# Mutating a helical minibinder against UPF0235 protein UC8_55180

The target is the bacterial UPF0235 protein UC8_55180, or possibly one domain of it: MDIVLNQDDILFYVRVAPKAKKPAVGGKHDGALKVAVSEPPDQGKANAAVVRAVAKRLGLRRADVEIVSGLTSRRKRVRLRNVNAAEVQTQLQQLADDA

The starting binder has 84 residues: SEEEEFERYLEYLDRLAEQGIITVRDFLVYFARGIERLKDPEFRRRFERMGRNLFRSQYATKYGSEEGAEEEYQRFLREARRNQ

This is the structural model for those sequences.
Amino acid sequence: MDIVLNQDDILFYVRVAPKAKKPAVGGKHDGALKVAVSEPPDQGKANAAVVRAVAKRLGLRRADVEIVSGLTSRRKRVRLRNVNAAEVQTQLQQLADDA
Amino acid sequence: SEEEEFERYLEYLDRLAEQGIITVRDFLVYFARGIERLKDPEFRRRFERMGRNLFRSQYATKYGSEEGAEEEYQRFLREARRNQ
Repeated sequence: MDIVLNQDDILFYVRVAPKAKKPAVGGKHDGALKVAVSEPPDQGKANAAVVRAVAKRLGLRRADVEIVSGLTSRRKRVRLRNVNAAEVQTQLQQLADDA
Repeated sequence: SEEEEFERYLEYLDRLAEQGIITVRDFLVYFARGIERLKDPEFRRRFERMGRNLFRSQYATKYGSEEGAEEEYQRFLREARRNQ
């Protein structure tokens, strides 16, 4: 999984699966962490759901989770701010390895 | 179709943002301007809703709440579409 460390920031990709029965974070697809959200894909609401799901799964404030590219794509780049980079990188890799 | 062309345009803008060439705000500005070039009113309405939701999502993420988001969105639209 491609993870970029920039001091207290982590950047990584997510792959969004819309219209899921319930939110989930785990598994990987083509180097991106899979994030399932219940929102439909074509109304622009999935991004907030992705931020909420990632923040909740990692125990972060939503303000510290930002989508920095791919606003209209299923593959989005996410930045985590103000994190312990080593710990969060390990968490992300473990989540990506979950089925 | 103009819908497919617009979607490819948005993918191009997303790549520019990923490369750091434009900001997320720039992406939203170009999105809002691009909508005005769509000929089909149904596509314009749909993408206007999408653009609004994208802006409000970024706003809520940045500020931790949606309070004031609609006022800021309307200000953003006026600025983005002024004198293009």

The site has two main parts. At the target's Gly70–Leu71–Thr72 loop, binder Asp14 makes hydrogen bonds while binder Val24, Phe27, Leu28 and Leu54 gather around the leucine. Nearby, the binder's third helix lies against the target helix beginning at Gln43.

All structures and binding effects here, however plausible, are computed rather than measured. Each mutant is compared with its parent, the best design so far. Residues belong to the binder unless assigned to the target.

## E18D

Glu18, in helix 1, hydrogen-bonds to target Tyr13 and rests against target Ser69. With E18D, the complex is predicted to be more stable, and this mutant becomes the parent. Asp18 bonds to both target residues, and Ala17 now meets the serine. The shorter side chain probably places its carboxylate better between the hydroxyls.

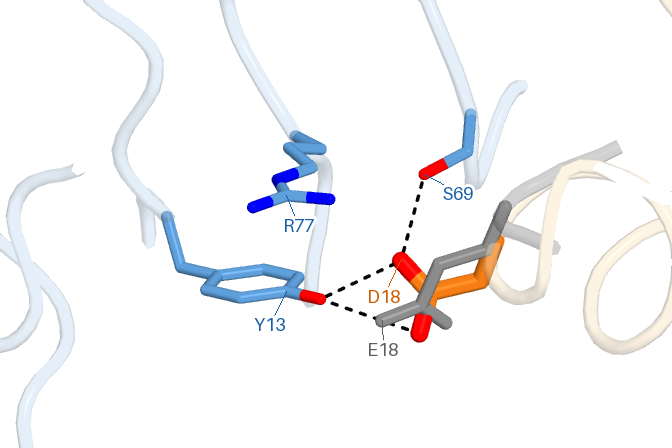
E18D beside target Tyr13, Ser69 and Arg77, with the old side chain gray, the new one orange and target residues blue. Each close-up shows one of several predicted models, with close polar atoms joined by dashes; the discussion ignores those that don't recur across predictions.

## L28Y

Leu28, in helix 2, leans on target Leu71. Relative to the parent, L28Y weakens the predicted interaction. Tyr28 still reaches that leucine, but Val24 and Leu54 lose it, suggesting that the ring crowds its neighbours.

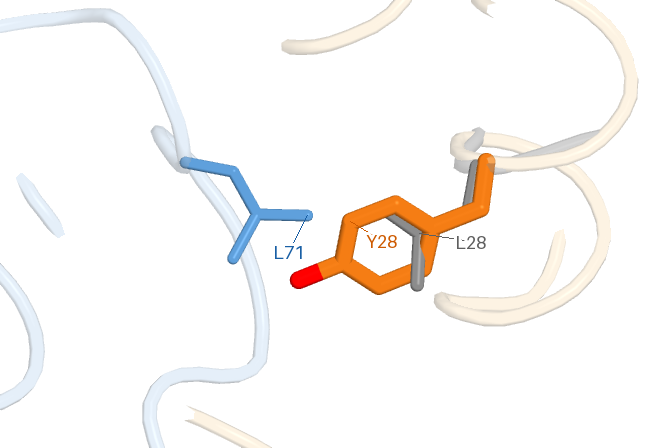
L28Y beside target Leu71.

## D14M, D18T, V24M and F31Y

Asp14 bonds to the target loop, and Asp18 to target Tyr13 and Ser69. In helix 2, Val24 contacts target Val68 and Leu71, while Phe31 grazes target Thr72. With all four mutations, the binder is expected to bind far worse. No reliable pose emerges. Losing both carboxylates is a plausible cause, though no mutation is tested alone.

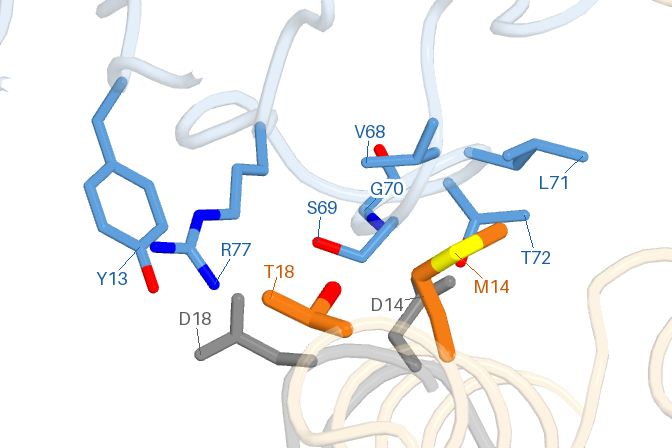
D14M and D18T laid onto the parent's pose, near target Tyr13 and Val68 through Thr72.

## Q58M

Gln58, in helix 3, only brushes target Glu66, Ile67 and Leu71. By the model's reckoning, Q58M binds about as well as the parent, which stays. Met58 finds no lasting contact, so apparently little is lost or gained.

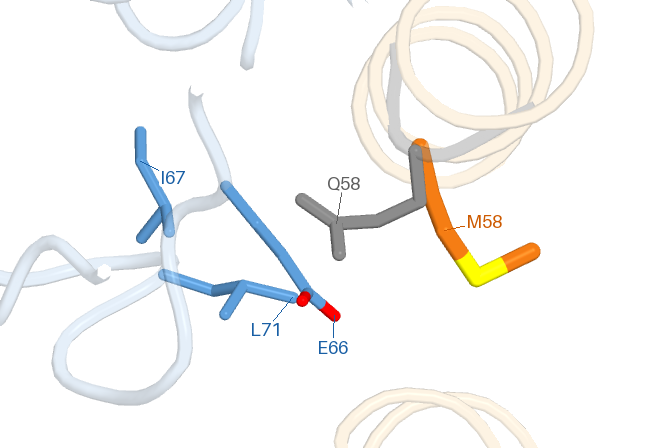
Q58M near target Glu66, Ile67 and Leu71.

## A17S, L28A, N53Q and S57I

Ala17 touches target Ser69, and Leu28 target Leu71. In helix 3, Asn53 lies against target Gly44 and Lys45, and Ser57 bonds to the backbone of target Ala48. Given these mutations, the modelled complex is much less stable. Its geometry is uncertain, but isoleucine cannot replace serine's side-chain hydrogen bond, which may contribute.

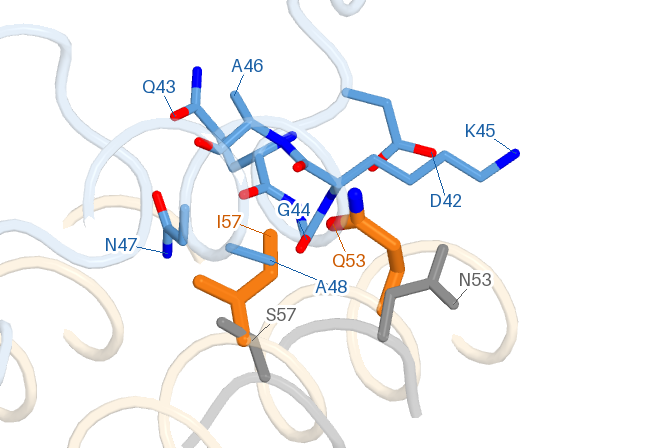
N53Q and S57I laid onto the parent's pose, beside target Asp42 through Ala48.

## F31M, R46K, N53S and T61N

Of these positions, only Asn53 is well engaged, against target Gly44 and Lys45. Phe31 skims target Thr72; in helix 3, Arg46 has no stable partner, and Thr61 brushes the target around Arg62. Together, the mutations strengthen the predicted interaction, and all four are carried forward.

Ser53 hydrogen-bonds to target Asp42 and the backbone of target Gly44, which Ser57 now also touches. Met31 and Lys46 make no persistent contact, and Asn61 only grazes target Arg62. A small hydroxyl side chain seems to suit the start of the target helix, but the credit belongs to the set.

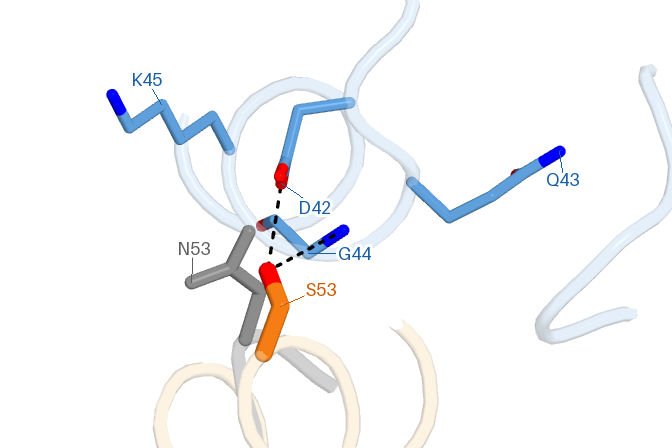
N53S beside target Asp42, Gln43, Gly44 and Lys45.

## F27G

Phe27, in helix 2, covers target Leu71 and Thr72. With F27G, the binder ends up binding worse in the prediction. Gly27 has no steady hold on the target. The missing nonpolar surface is the likely cost, and glycine may also loosen the helix.

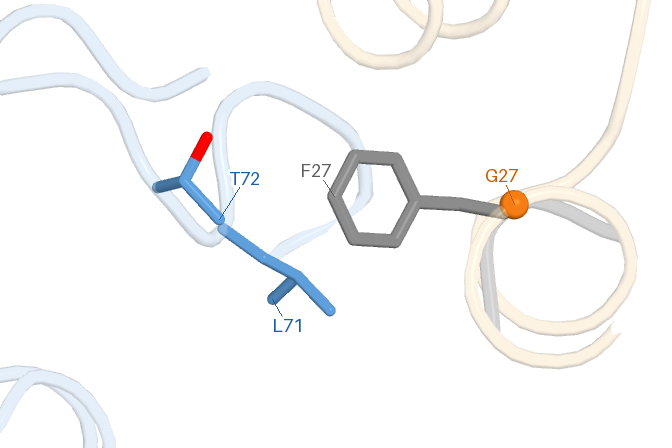
F27G beside target Leu71 and Thr72.

## D18I, F27H, S53I and Q58L

Asp18 bonds to target Tyr13 and Ser69, Ser53 to target Asp42 and Gly44, and Gln58, in this parent, to the backbone of target Ile67. Phe27 covers the target loop. The model makes this mutant a far weaker binder and cannot place it convincingly. Swapping hydrogen-bonding groups for hydrocarbon may leave target polar groups unpartnered.

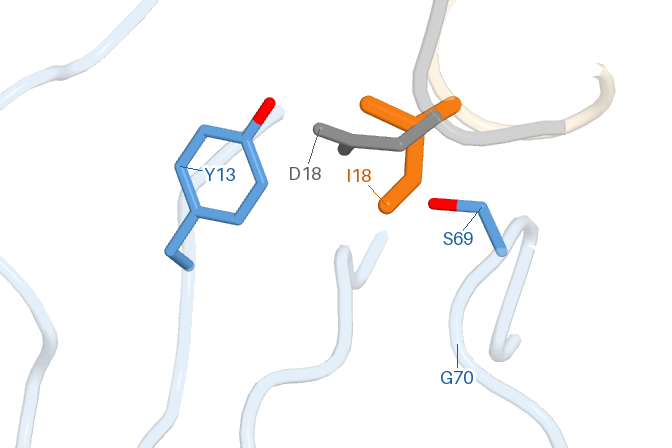
D18I near target Tyr13, Ser69 and Gly70.

## L10F, D14M, F27W and L28R

All four positions face the target loop: Leu10 grazes it from helix 1, Asp14 bonds to it, and Phe27 and Leu28 press against it. If the binder takes these mutations, the complex is expected to be far less stable. There is no trustworthy pose, though added bulk and the loss of Asp14's bonds could both matter.

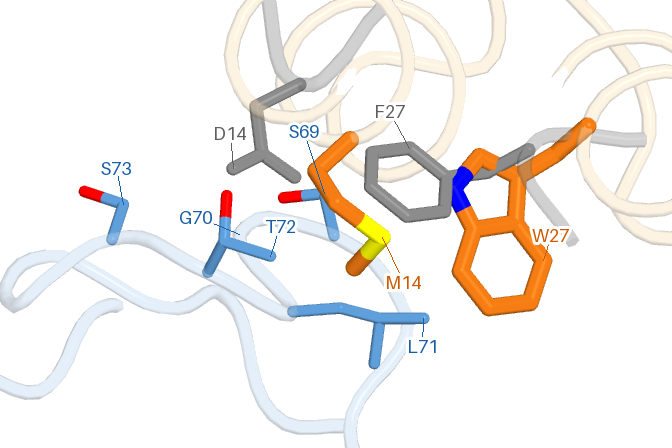
D14M and F27W laid onto the parent's pose, beside target Ser69 through Ser73.

## G51L

Gly51, in helix 3, has no regular contact with the target. G51L leaves the predicted interaction about as strong as before and is not kept. Leu51 finds no partner either, and although some bonds to the target backbone rearrange elsewhere, the position seems peripheral.

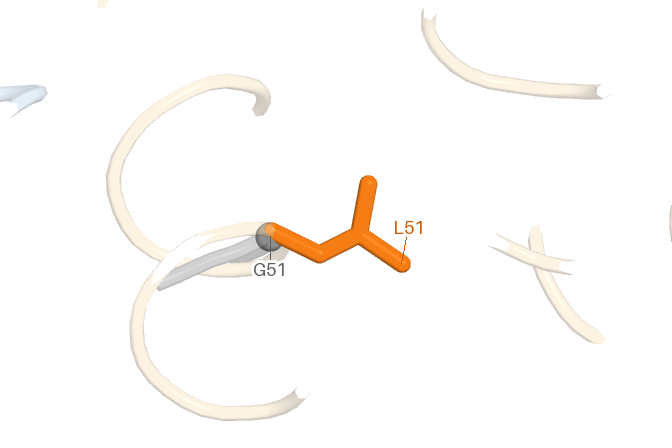
G51L, with no target residue close enough to be drawn.

## Q58V

Gln58 hydrogen-bonds to the backbone of target Ile67. With Q58V, the binder is predicted to bind better, and this becomes the parent.

Val58 itself holds no steady contact. Asn61 gains a bond to the backbone of target Val65, Asp14 trades a backbone bond at target Thr72 for one at target Gly70, and Val24 and Leu28 let go of target Leu71. The binder may be settling differently, but these mixed changes do not clearly explain the gain.

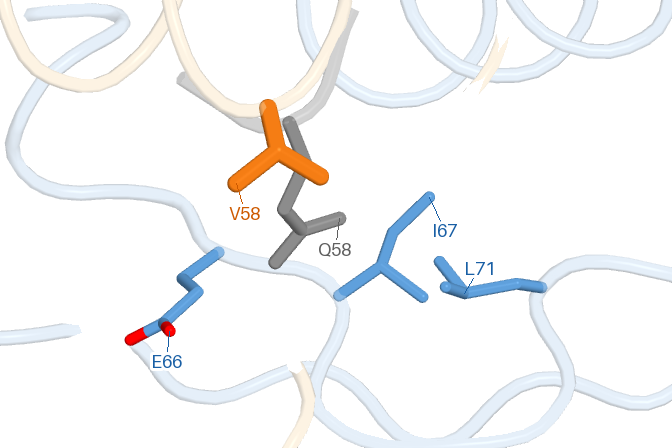
Q58V near target Glu66, Ile67 and Leu71.

## S53F

Ser53 bonds to target Asp42 and the backbone of target Gly44. As modelled, S53F is a much weaker binder than the parent. Phe53 lies across target Gln43, Gly44 and Lys45, but the serine's bonds are gone, and Ser57 also loses target Gly44. Nonpolar contact appears a poor substitute for this polar network.

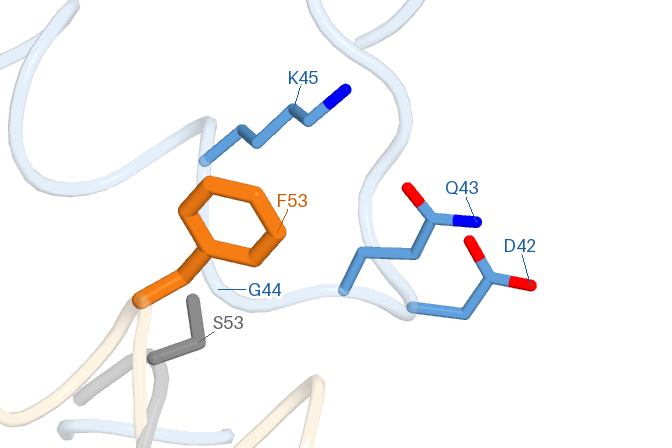
S53F beside target Asp42 through Lys45.

## L54V

Leu54, in helix 3, sits between target Gln43 and Leu71. With L54V, the computed complex is about as stable as before, so the parent stays. Val54 keeps both partners, while new packing by Met50 and Val58 may offset hydrogen bonds lost by Asp14 and Ser57. A smaller aliphatic residue seems adequate.

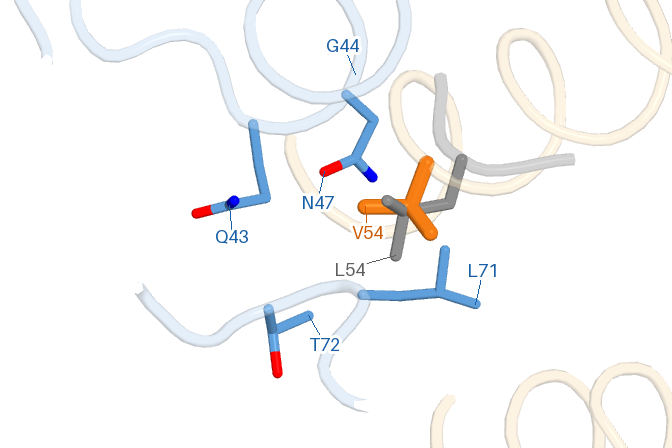
L54V among target Gln43, Gly44, Asn47, Leu71 and Thr72.

## D14G, F27W, L54F and S57I

Asp14 and Phe27 hold the target loop, Leu54 bridges target Gln43 and Leu71, and Ser57 bonds to the backbone of target Gly44. Relative to the parent, these mutations greatly weaken the predicted interaction. No dependable arrangement is found. Lost hydrogen bonds and crowding are both plausible, but cannot be separated.

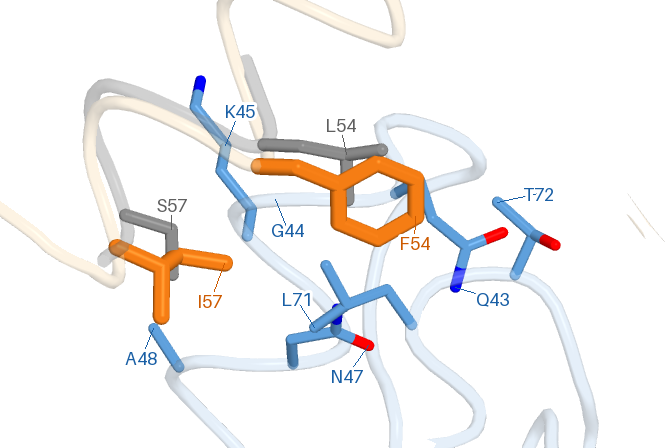
L54F and S57I laid onto the parent's pose, near target Gln43, Gly44, Ala48 and Leu71.

## L54H

Leu54 spans both parts of the site through target Gln43 and Leu71. With L54H, the binder is expected to bind worse. His54 actually reaches more of the target, bonding to target Asn47 and the backbone of target Asp42, but Ser53 loses its own bond to that aspartate. The new bonds probably do not repay that loss and the burial of a polar ring.

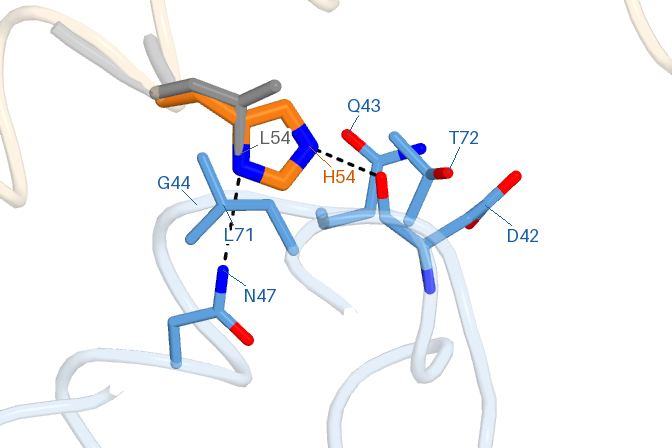
L54H among target Asp42, Gln43, Asn47 and Leu71.

## D18I, M50F, S53R and L54N

Asp18 bonds to target Tyr13 and Ser69, and Ser53 to target Asp42 and Gly44. Met50, in helix 3, skims target Gln43 and Thr72, while Leu54 contacts target Gln43 and Leu71. By the model's estimate, this mutant binds far more weakly. Its placement is unresolved; disrupting polar contacts on both sides of the site may be responsible.

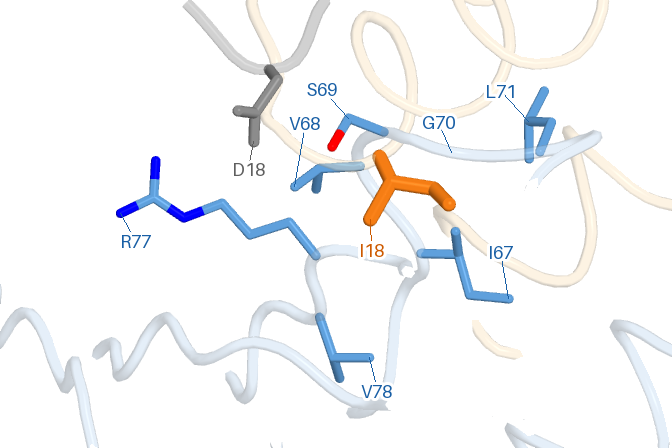
D18I laid onto the parent's pose, near target Ile67 through Leu71 and Arg77.

## L54R

Leu54 offers plain hydrocarbon to target Gln43 and Leu71. Once the binder acquires L54R, the predicted complex is far less stable. Arg54 bonds to the backbone of target Pro41 and Leu71, but Ser53 again loses target Asp42. A long, charged side chain probably fits this space even less well than histidine.

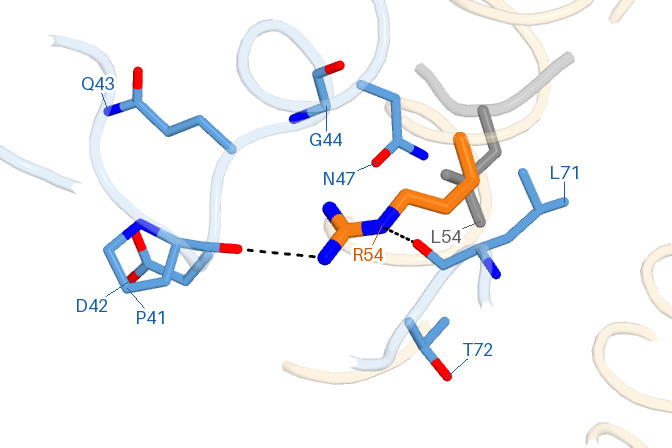
L54R among target Pro41, Asp42, Gly44 and Leu71.

## The design with E18D, F31M, R46K, N53S, Q58V and T61N

The best design carries these six mutations and is predicted to bind far better than the start, with a confidently modelled interface.

Its sequence is: SEEEEFERYLEYLDRLADQGIITVRDFLVYMARGIERLKDPEFRRKFERMGRSLFRSVYANKYGSEEGAEEEYQRFLREARRNQ

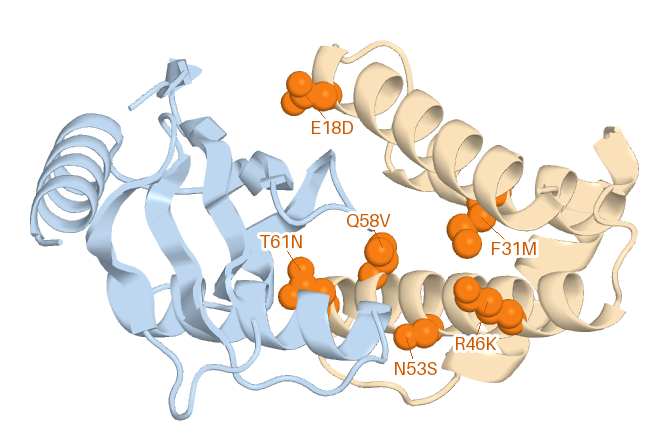
The whole final complex, with the target pale blue, the binder pale orange and side chains that differ from the start as orange spheres.

## What this target wants

The predictions favor short carboxylates on helix 1: Asp18 for the hydroxyls of target Tyr13 and Ser69, and Asp14 for the target's Gly70–Thr72 loop. The case for Asp14 is less direct, since it is never mutated alone.

Around target Leu71, they favor nonpolar side chains that fit without crowding: phenylalanine at 27, leucine or valine at 54, and leucine over tyrosine at 28. Near target Asp42 and Gly44, they favor small hydrogen-bonding residues, Ser53 and, less certainly, Ser57. At the edge, Asn61 reaches the backbone of target Val65, and valine is preferred at 58 for reasons that remain unclear.

They argue against removing the ring at 27, adding bulk at 53, or putting histidine or arginine at 54, where new hydrogen bonds come with the loss of Ser53's bond to target Asp42.